# Side-chain replacements in a minibinder against a DUF2513 protein

The target was a DUF2513 domain-containing protein from Planctomycetota.

Target sequence: MDLIRAIVLAIRNHEARPSASEIQQAIGDVDDGVFLYHIEMVTQGALVSGIDTGPRKDRYGKANLALTWAGQEFADNILNHSVWASAKKTLDDANLESASFEVWSQIAIAKITELCTPATDR

Starting binder sequence: SIFSPEERALFRSSRGNRRLFEEHFRRLLDLARSLAAQGYSREEIIRIVGEERARFAAEYDEEREEAQ

The two are predicted to dock like this:
């Protein structure tokens, strides 16, 4: 989860639409195999989209990365530290560390609704 | 598409994608506040906002892919 958070935020903060190699460099030194696994997780989980390329253009074969709508919602949620801590605890308690990223979208909708209620409701 | 030609150009960068998301997400917040002011229940607000969010998400993702 921490590396997924780092990848999503690095893409969100990039000026252009980066390659996967550019994101690995922006995060810092991360094992190539570990990074490959996590970049595949965020793309297959529909948080990030881009263009598949050959290895000559990007060592992971991924360029023109940008967050999807779900990826933007995920990023907004994890930038709120209390939302991140609550969601992580809920997933850890349910032993669902690899839970669907669609669950994060449902959390975002619930938080939208809570923001529209009086402050005494949590 | 719900996006203007100017907005479609913004999909070419992560900065533009983020700006478009923030604009349209704010519309979802405005919708939720409006429904609350009209007396809709929490469950009704979640359902209505969730349907609108799904529509926005689908169109945003489609336009982002078209802009690649």

Every structure and effect described here came from a computational model's assessment of the interface, not from measurement.

## 1. Position 29

Changing binder leucine 29 to alanine left the modelled interaction about the same. Leucine, in helix 2, had no stable target partner, and alanine's new contact with target Ala87 brought no evident benefit. The starting design remained the parent, the basis for the next mutant.

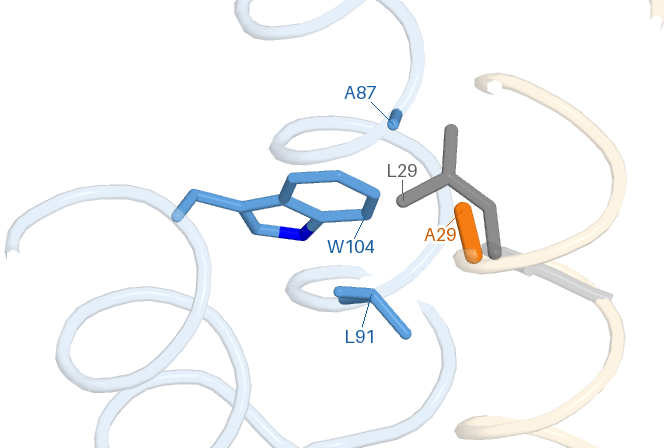
Leucine 29 to alanine with target Ala87, Leu91 and Trp104; the old side chain is gray, the new one orange and target residues blue. The close-ups each come from a single predicted structure, whose polar contacts are dashed; the text counts only contacts that most of the models share.

## 2. Positions 15 and 60

Arginine 15 to histidine together with tyrosine 60 to glutamine made the modelled interaction far weaker. Binder Arg15 had only grazed target His14 and Glu15, whereas Tyr60, in helix 3, had rested against target Thr68 and Trp69 and hydrogen-bonded to Gln72. Losing that ring was a plausible cause, but the mutant could not be placed reliably and neither replacement was isolated.

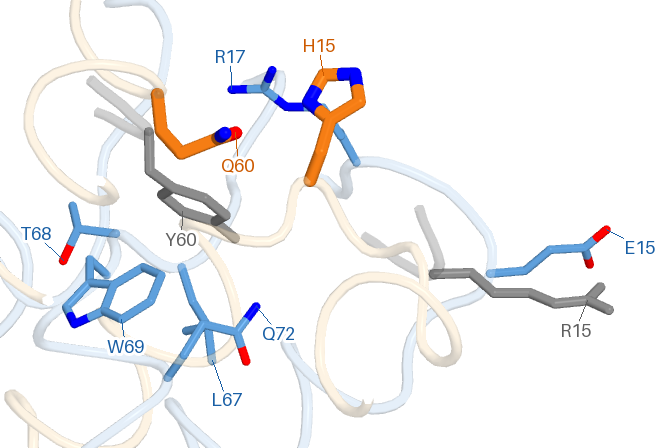
Arginine 15 to histidine and tyrosine 60 to glutamine, with target Glu15, Trp69 and Gln72.

## 3. Positions 18 and 21

With arginine 18 to tyrosine and phenylalanine 21 to methionine, the modelled interaction weakened sharply. In helix 2, Arg18 had touched target Arg12 despite their like charges, and Phe21 had lain against target Trp69, Gln72 and Glu73. No dependable arrangement emerged to show which loss mattered.

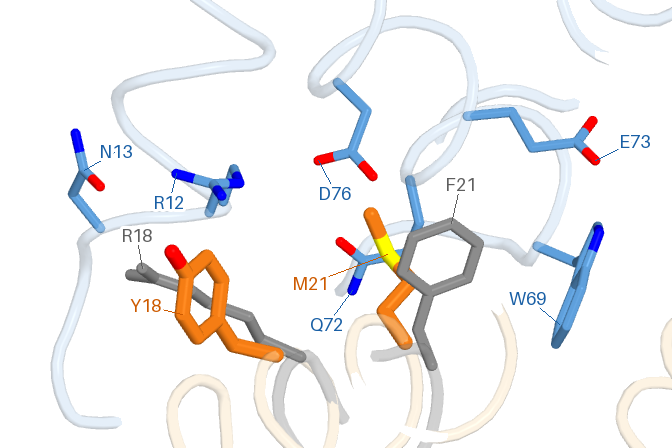
Arginine 18 to tyrosine and phenylalanine 21 to methionine, with target Arg12, Trp69 and Glu73.

## 4. Position 21

Phenylalanine 21 to histidine weakened the modelled interaction. Histidine kept the same target neighbours and added a hydrogen bond to target Asp76. Burying a more polar ring may have offset that bond, though the contacts alone did not explain the decline.

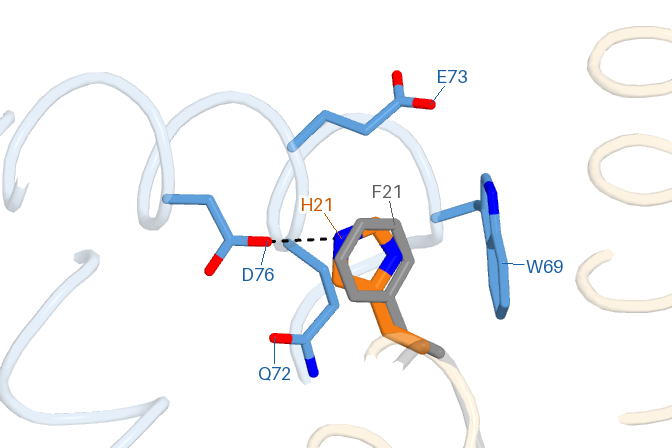
Phenylalanine 21 to histidine, with target Trp69, Gln72, Glu73 and Asp76.

## 5. Position 53

Replacing arginine 53 with valine gave a far weaker modelled interaction. Arginine had reached from helix 3 to form a salt bridge with target Glu73, which short, uncharged valine cannot do. The mutant had no reliable placement, suggesting that this polar link helped anchor the binder.

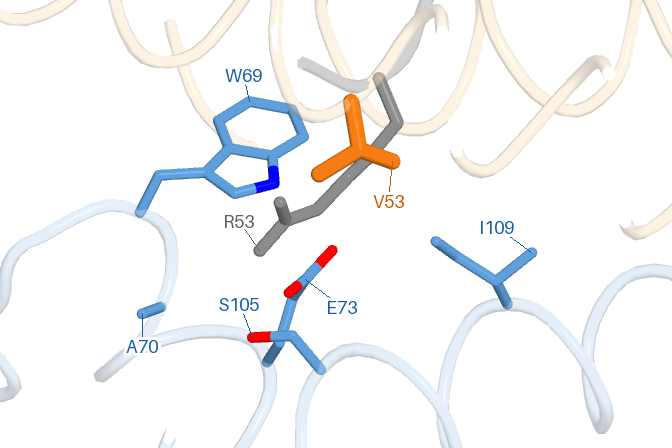
Arginine 53 to valine, with target Trp69 and Glu73.

## 6. Positions 53 and 60

Arginine 53 to tyrosine plus tyrosine 60 to phenylalanine greatly weakened the modelled interaction. The pair removed both the charge facing target Glu73 and the hydroxyl available to target Gln72. Either loss could have mattered, and the binder's position became uncertain.

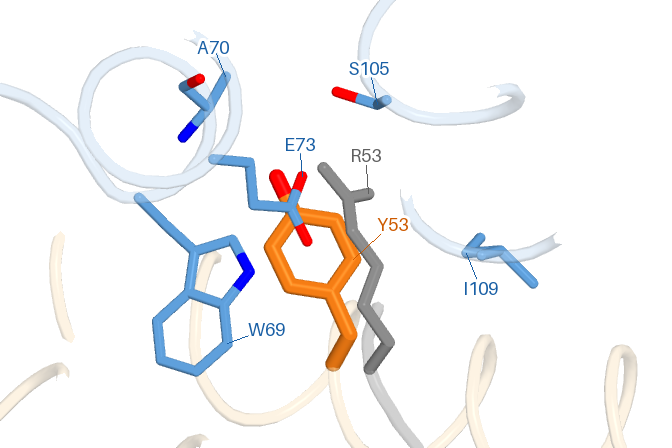
Arginine 53 to tyrosine, with target Trp69 and Glu73.

## 7. Positions 21 and 53

The mutant combining phenylalanine 21 to histidine and arginine 53 to histidine showed a weaker modelled interaction. Histidine is shorter than arginine and mostly neutral, so it probably substituted poorly in the salt bridge to target Glu73. Without a trustworthy structure, the two contributions remained unclear.

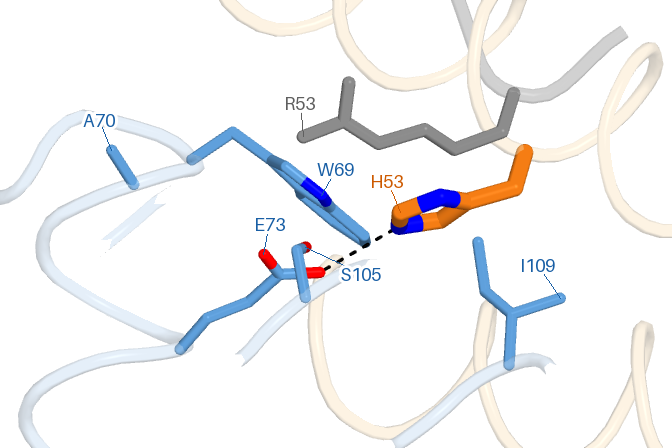
Arginine 53 to histidine, with target Trp69 and Glu73.

## 8. Position 64

Arginine 64 to leucine made the modelled interaction stronger. In helix 3, arginine had hydrogen-bonded to target Ser49 but held its positive charge near target Arg17. Leucine gave up that bond, kept contact with target Ala66 and Thr68, and settled against Arg17, hydrogen-bonding to it through the binder backbone. Binder Asn17 also gained a hydrogen bond to target Gln72. Exchanging repulsion for close packing probably helped, and this mutant became the parent.

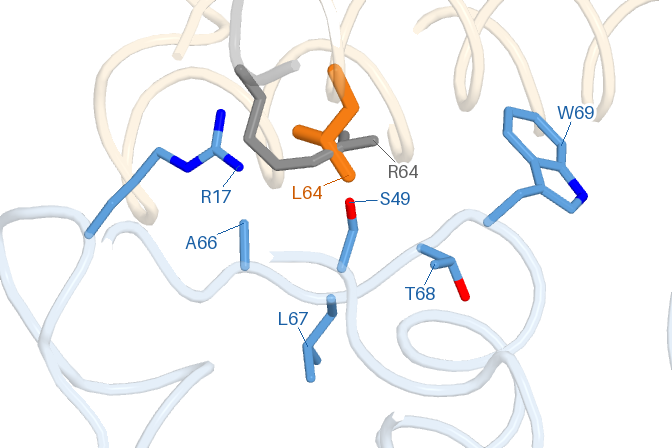
Arginine 64 to leucine, with target Arg17, Ser49, Ala66 and Thr68.

## 9. Position 21

On the Leu64 parent, phenylalanine 21 to histidine left the modelled interaction essentially unchanged. The ring stayed against target Trp69 and Gln72, lost Glu73 and hydrogen-bonded to Asp76. Binder Glu22 gained a salt bridge to target Arg12, and binder Arg42 met target Thr113, perhaps offsetting the cost seen in mutant 4. The parent kept Phe21.

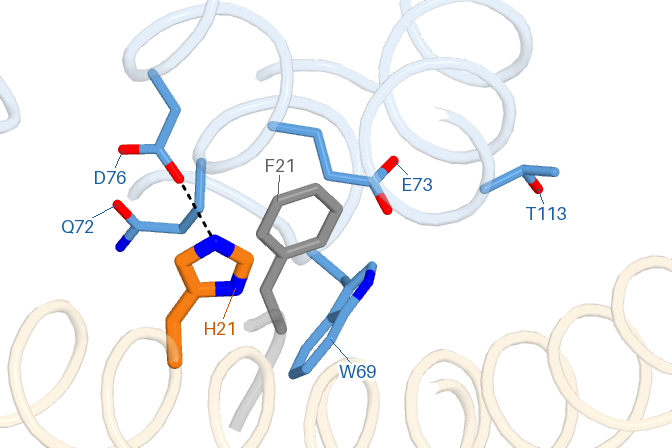
Phenylalanine 21 to histidine, with target Trp69, Gln72, Asp76 and Thr113.

## 10. Position 22

Glutamate 22 to glutamine made little difference to the modelled interaction and was not kept. The parent's glutamate, in helix 2, had no lasting target contact, and the neutral amide merely brushed target Arg12.

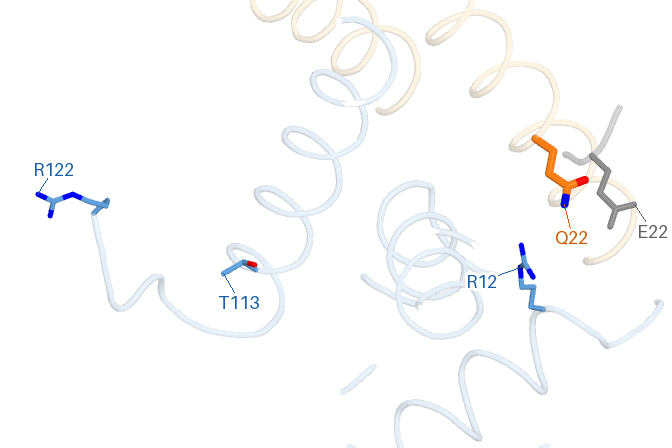
Glutamate 22 to glutamine, with target Arg12, Thr113 and Arg122.

## 11. Positions 18 and 53

After arginine 18 to lysine and arginine 53 to tyrosine, the modelled interaction got weaker. Lysine still touched target Arg12, while tyrosine leaned on target Trp69 and hydrogen-bonded to it and to Glu73. The binder shifted, gaining contacts with target Glu15, Ala16 and Leu67. These may not have repaid the lost salt bridge, although lysine could also have contributed.

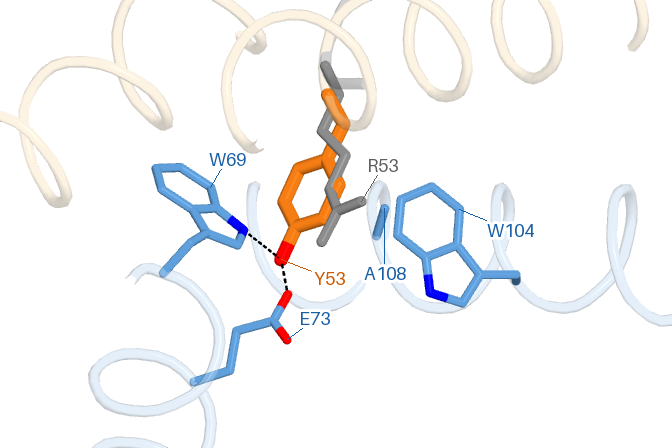
Arginine 53 to tyrosine, with target Trp69 and Glu73.

## 12. Position 45

With isoleucine 45 changed to leucine, the modelled interaction held steady. This helix 3 position lost its contact with target Leu96, which therefore seemed dispensable. The parent stayed as it was.

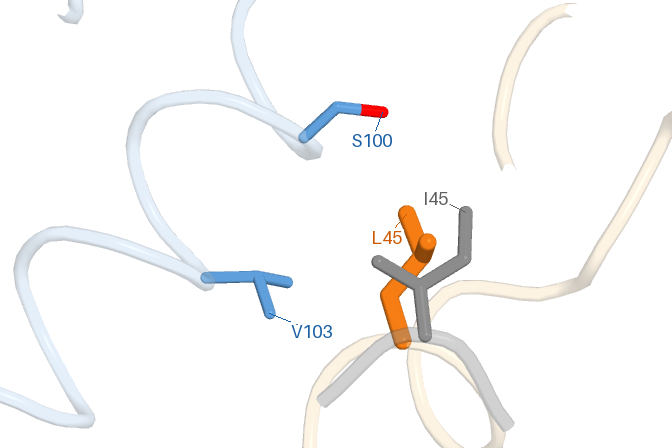
Isoleucine 45 to leucine, with target Ser100 and Val103.

## 13. Positions 25 and 29

Phenylalanine 25 to methionine together with leucine 29 to alanine strengthened the modelled interaction. In helix 2, methionine took over the ring's contact with target Trp69, while position 29 still lacked a stable partner. Flexible methionine may have fitted the tryptophan better, since alanine alone had been neutral in mutant 1, but that comparison used an earlier parent. Both replacements joined Leu64 in the new parent.

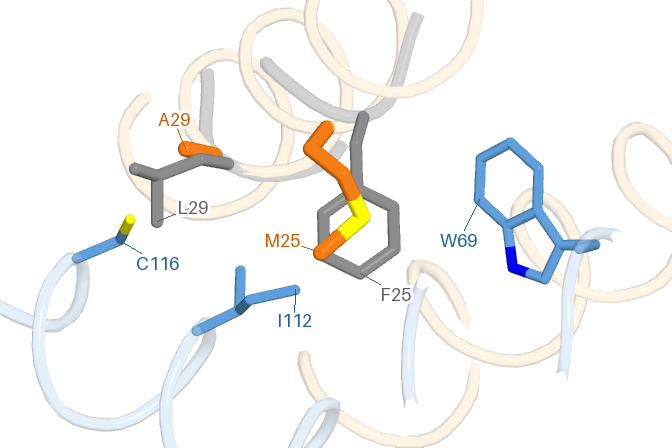
Phenylalanine 25 to methionine and leucine 29 to alanine, with target Trp69, Ile112 and Cys116.

## 14. Position 60

Tyrosine 60 to leucine left the modelled interaction much weaker. Leucine still met target Trp69 but lost the Thr68 contact and the Gln72 hydrogen bond. Binder Asn17 also switched from target Gln72 to the Leu67 backbone. Despite added contacts from binder Leu28 and Asp61, hydrophobicity alone seemed insufficient here.

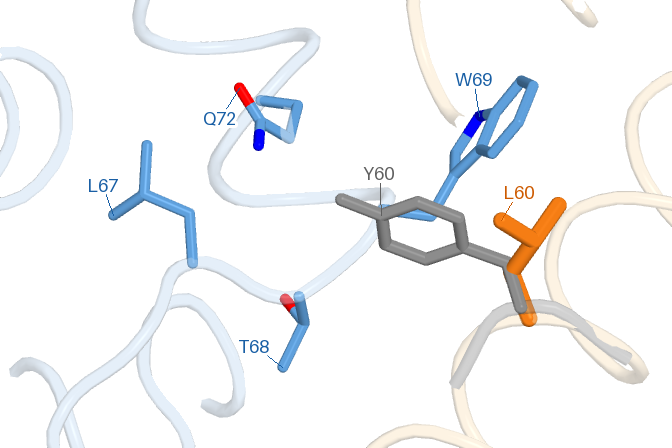
Tyrosine 60 to leucine, with target Leu67, Thr68, Trp69 and Gln72.

## 15. Position 13

Serine 13 to threonine produced a weaker modelled interaction. From this binder loop, both side chains only skimmed target Glu15, Ala16 and Arg17, so the contacts offered no explanation.

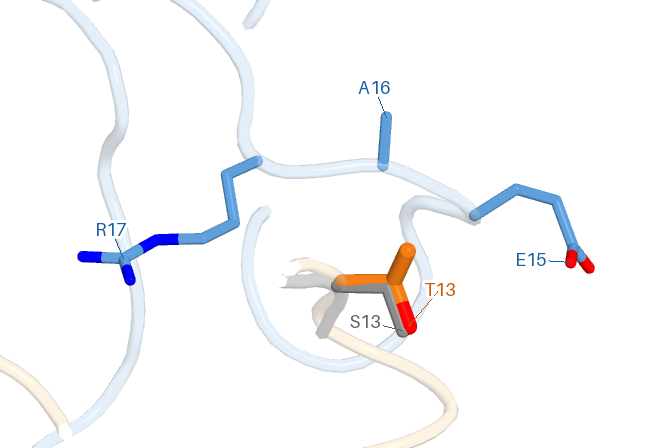
Serine 13 to threonine, with target Glu15, Ala16 and Arg17.

## 16. Positions 11 and 29

Combining phenylalanine 11 to leucine with alanine 29 to lysine weakened the modelled interaction. Position 11, in helix 1, lost its backbone hydrogen bond to target Arg17, and lysine brought a charged side chain against hydrophobic target Ile112. Either could have been costly. Elsewhere, binder Leu64 lost target Thr68, while binder Tyr60 gained a hydrogen bond to the target's Leu67 backbone.

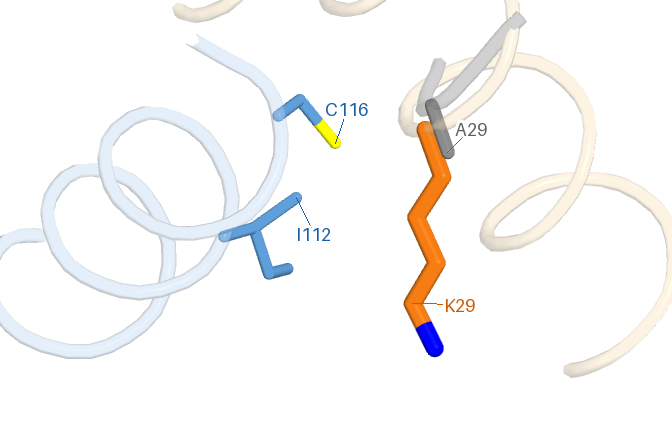
Alanine 29 to lysine, with target Ile112 and Cys116.

## 17. Position 24

Histidine 24 to methionine had no appreciable effect on the modelled interaction. Both side chains lay against target Trp69, suggesting that this helix 2 contact did not require a ring. The parent retained histidine.

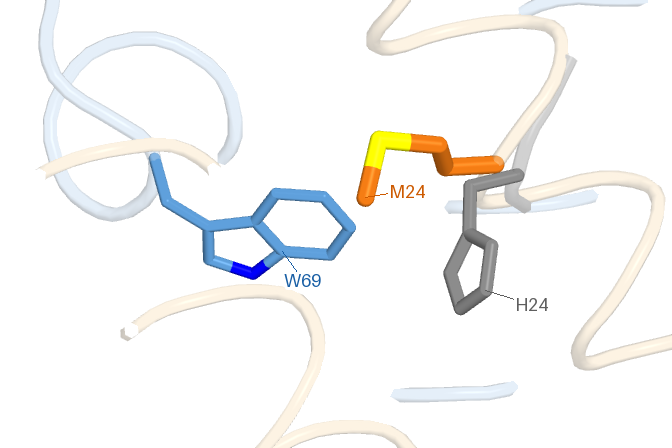
Histidine 24 to methionine, with target Trp69.

## 18. Positions 56 and 64

Phenylalanine 56 to histidine plus leucine 64 to methionine made the modelled interaction far weaker. Histidine put a more polar ring against target Trp69. Methionine touched target Ala66, Leu67 and Thr68 but lost both links to Arg17, and binder Asn17 lost its bond to target Gln72. Either helix 3 replacement could have been responsible.

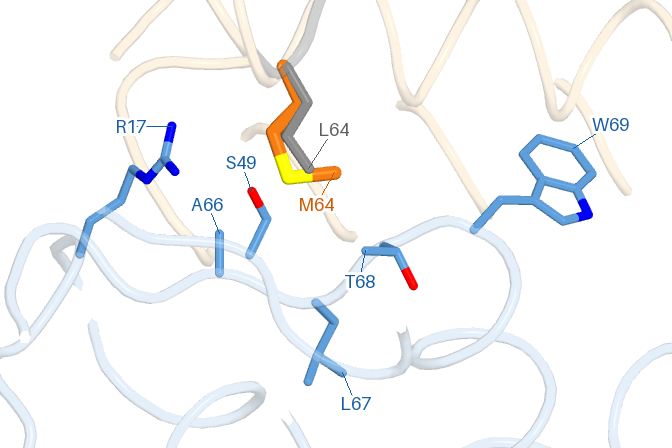
Leucine 64 to methionine, with target Arg17, Ala66, Leu67 and Thr68.

## 19. Positions 60 and 64

With tyrosine 60 to phenylalanine and leucine 64 to valine, the modelled interaction became weaker. Phenylalanine preserved the ring contacts but could not hydrogen-bond to target Gln72. Shorter valine kept the backbone bond to target Arg17 but none of leucine's packing, and binder Gln68 lost target Ser49 and Gly50. New contacts from binder Asn17, Leu28 and Asp61 apparently did not compensate.

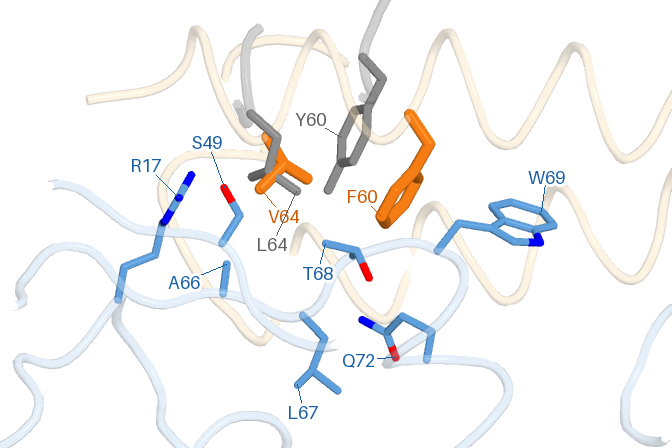
Tyrosine 60 to phenylalanine and leucine 64 to valine, with target Arg17, Thr68, Trp69 and Gln72.

## What the target wants from a binder

The best design was mutant 13, carrying phenylalanine 25 to methionine, leucine 29 to alanine and arginine 64 to leucine. Its modelled interaction was far stronger than the starting design's, and its interface was predicted with confidence.

Final binder sequence: SIFSPEERALFRSSRGNRRLFEEHMRRLADLARSLAAQGYSREEIIRIVGEERARFAAEYDEELEEAQ

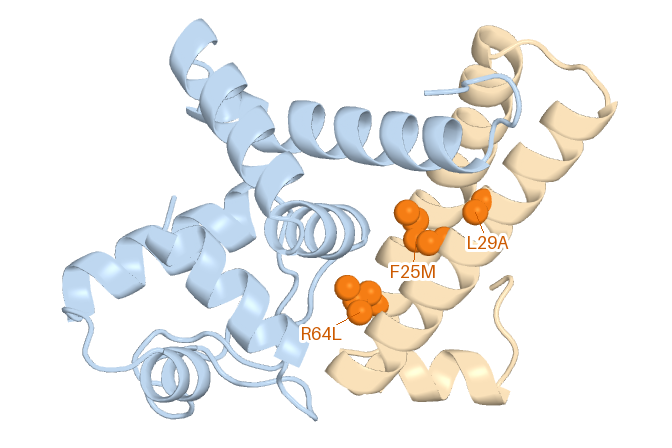
The final complex, with the target pale blue, the binder pale orange and side chains differing from the start as orange spheres.

The predictions favored surrounding target Trp69 with binder Phe21, His24, Met25, Phe56, Ala57 and Tyr60. Tyrosine suited position 60, supplying both a ring and a hydrogen bond to target Gln72. Position 24 tolerated methionine, whereas histidine at 21 was neutral at best.

Around this core, they favored arginine at 53 to pair with target Glu73, and uncharged leucine at 64 to fit against target Arg17, Ala66 and Thr68. The best design also kept Ser13, along with hydrogen bonds from the binder's Phe11 backbone to target Arg17 and from binder Ser14 to the target's Ile11 and Ala16 backbone.

The predictions argued against removing the charge at 53, losing the ring at 60 or placing arginine at 64. Methionine or valine at 64, histidine at 56, leucine at 11 and lysine at 29 also appeared in weaker mutants, but only in pairs, so their individual costs remained uncertain.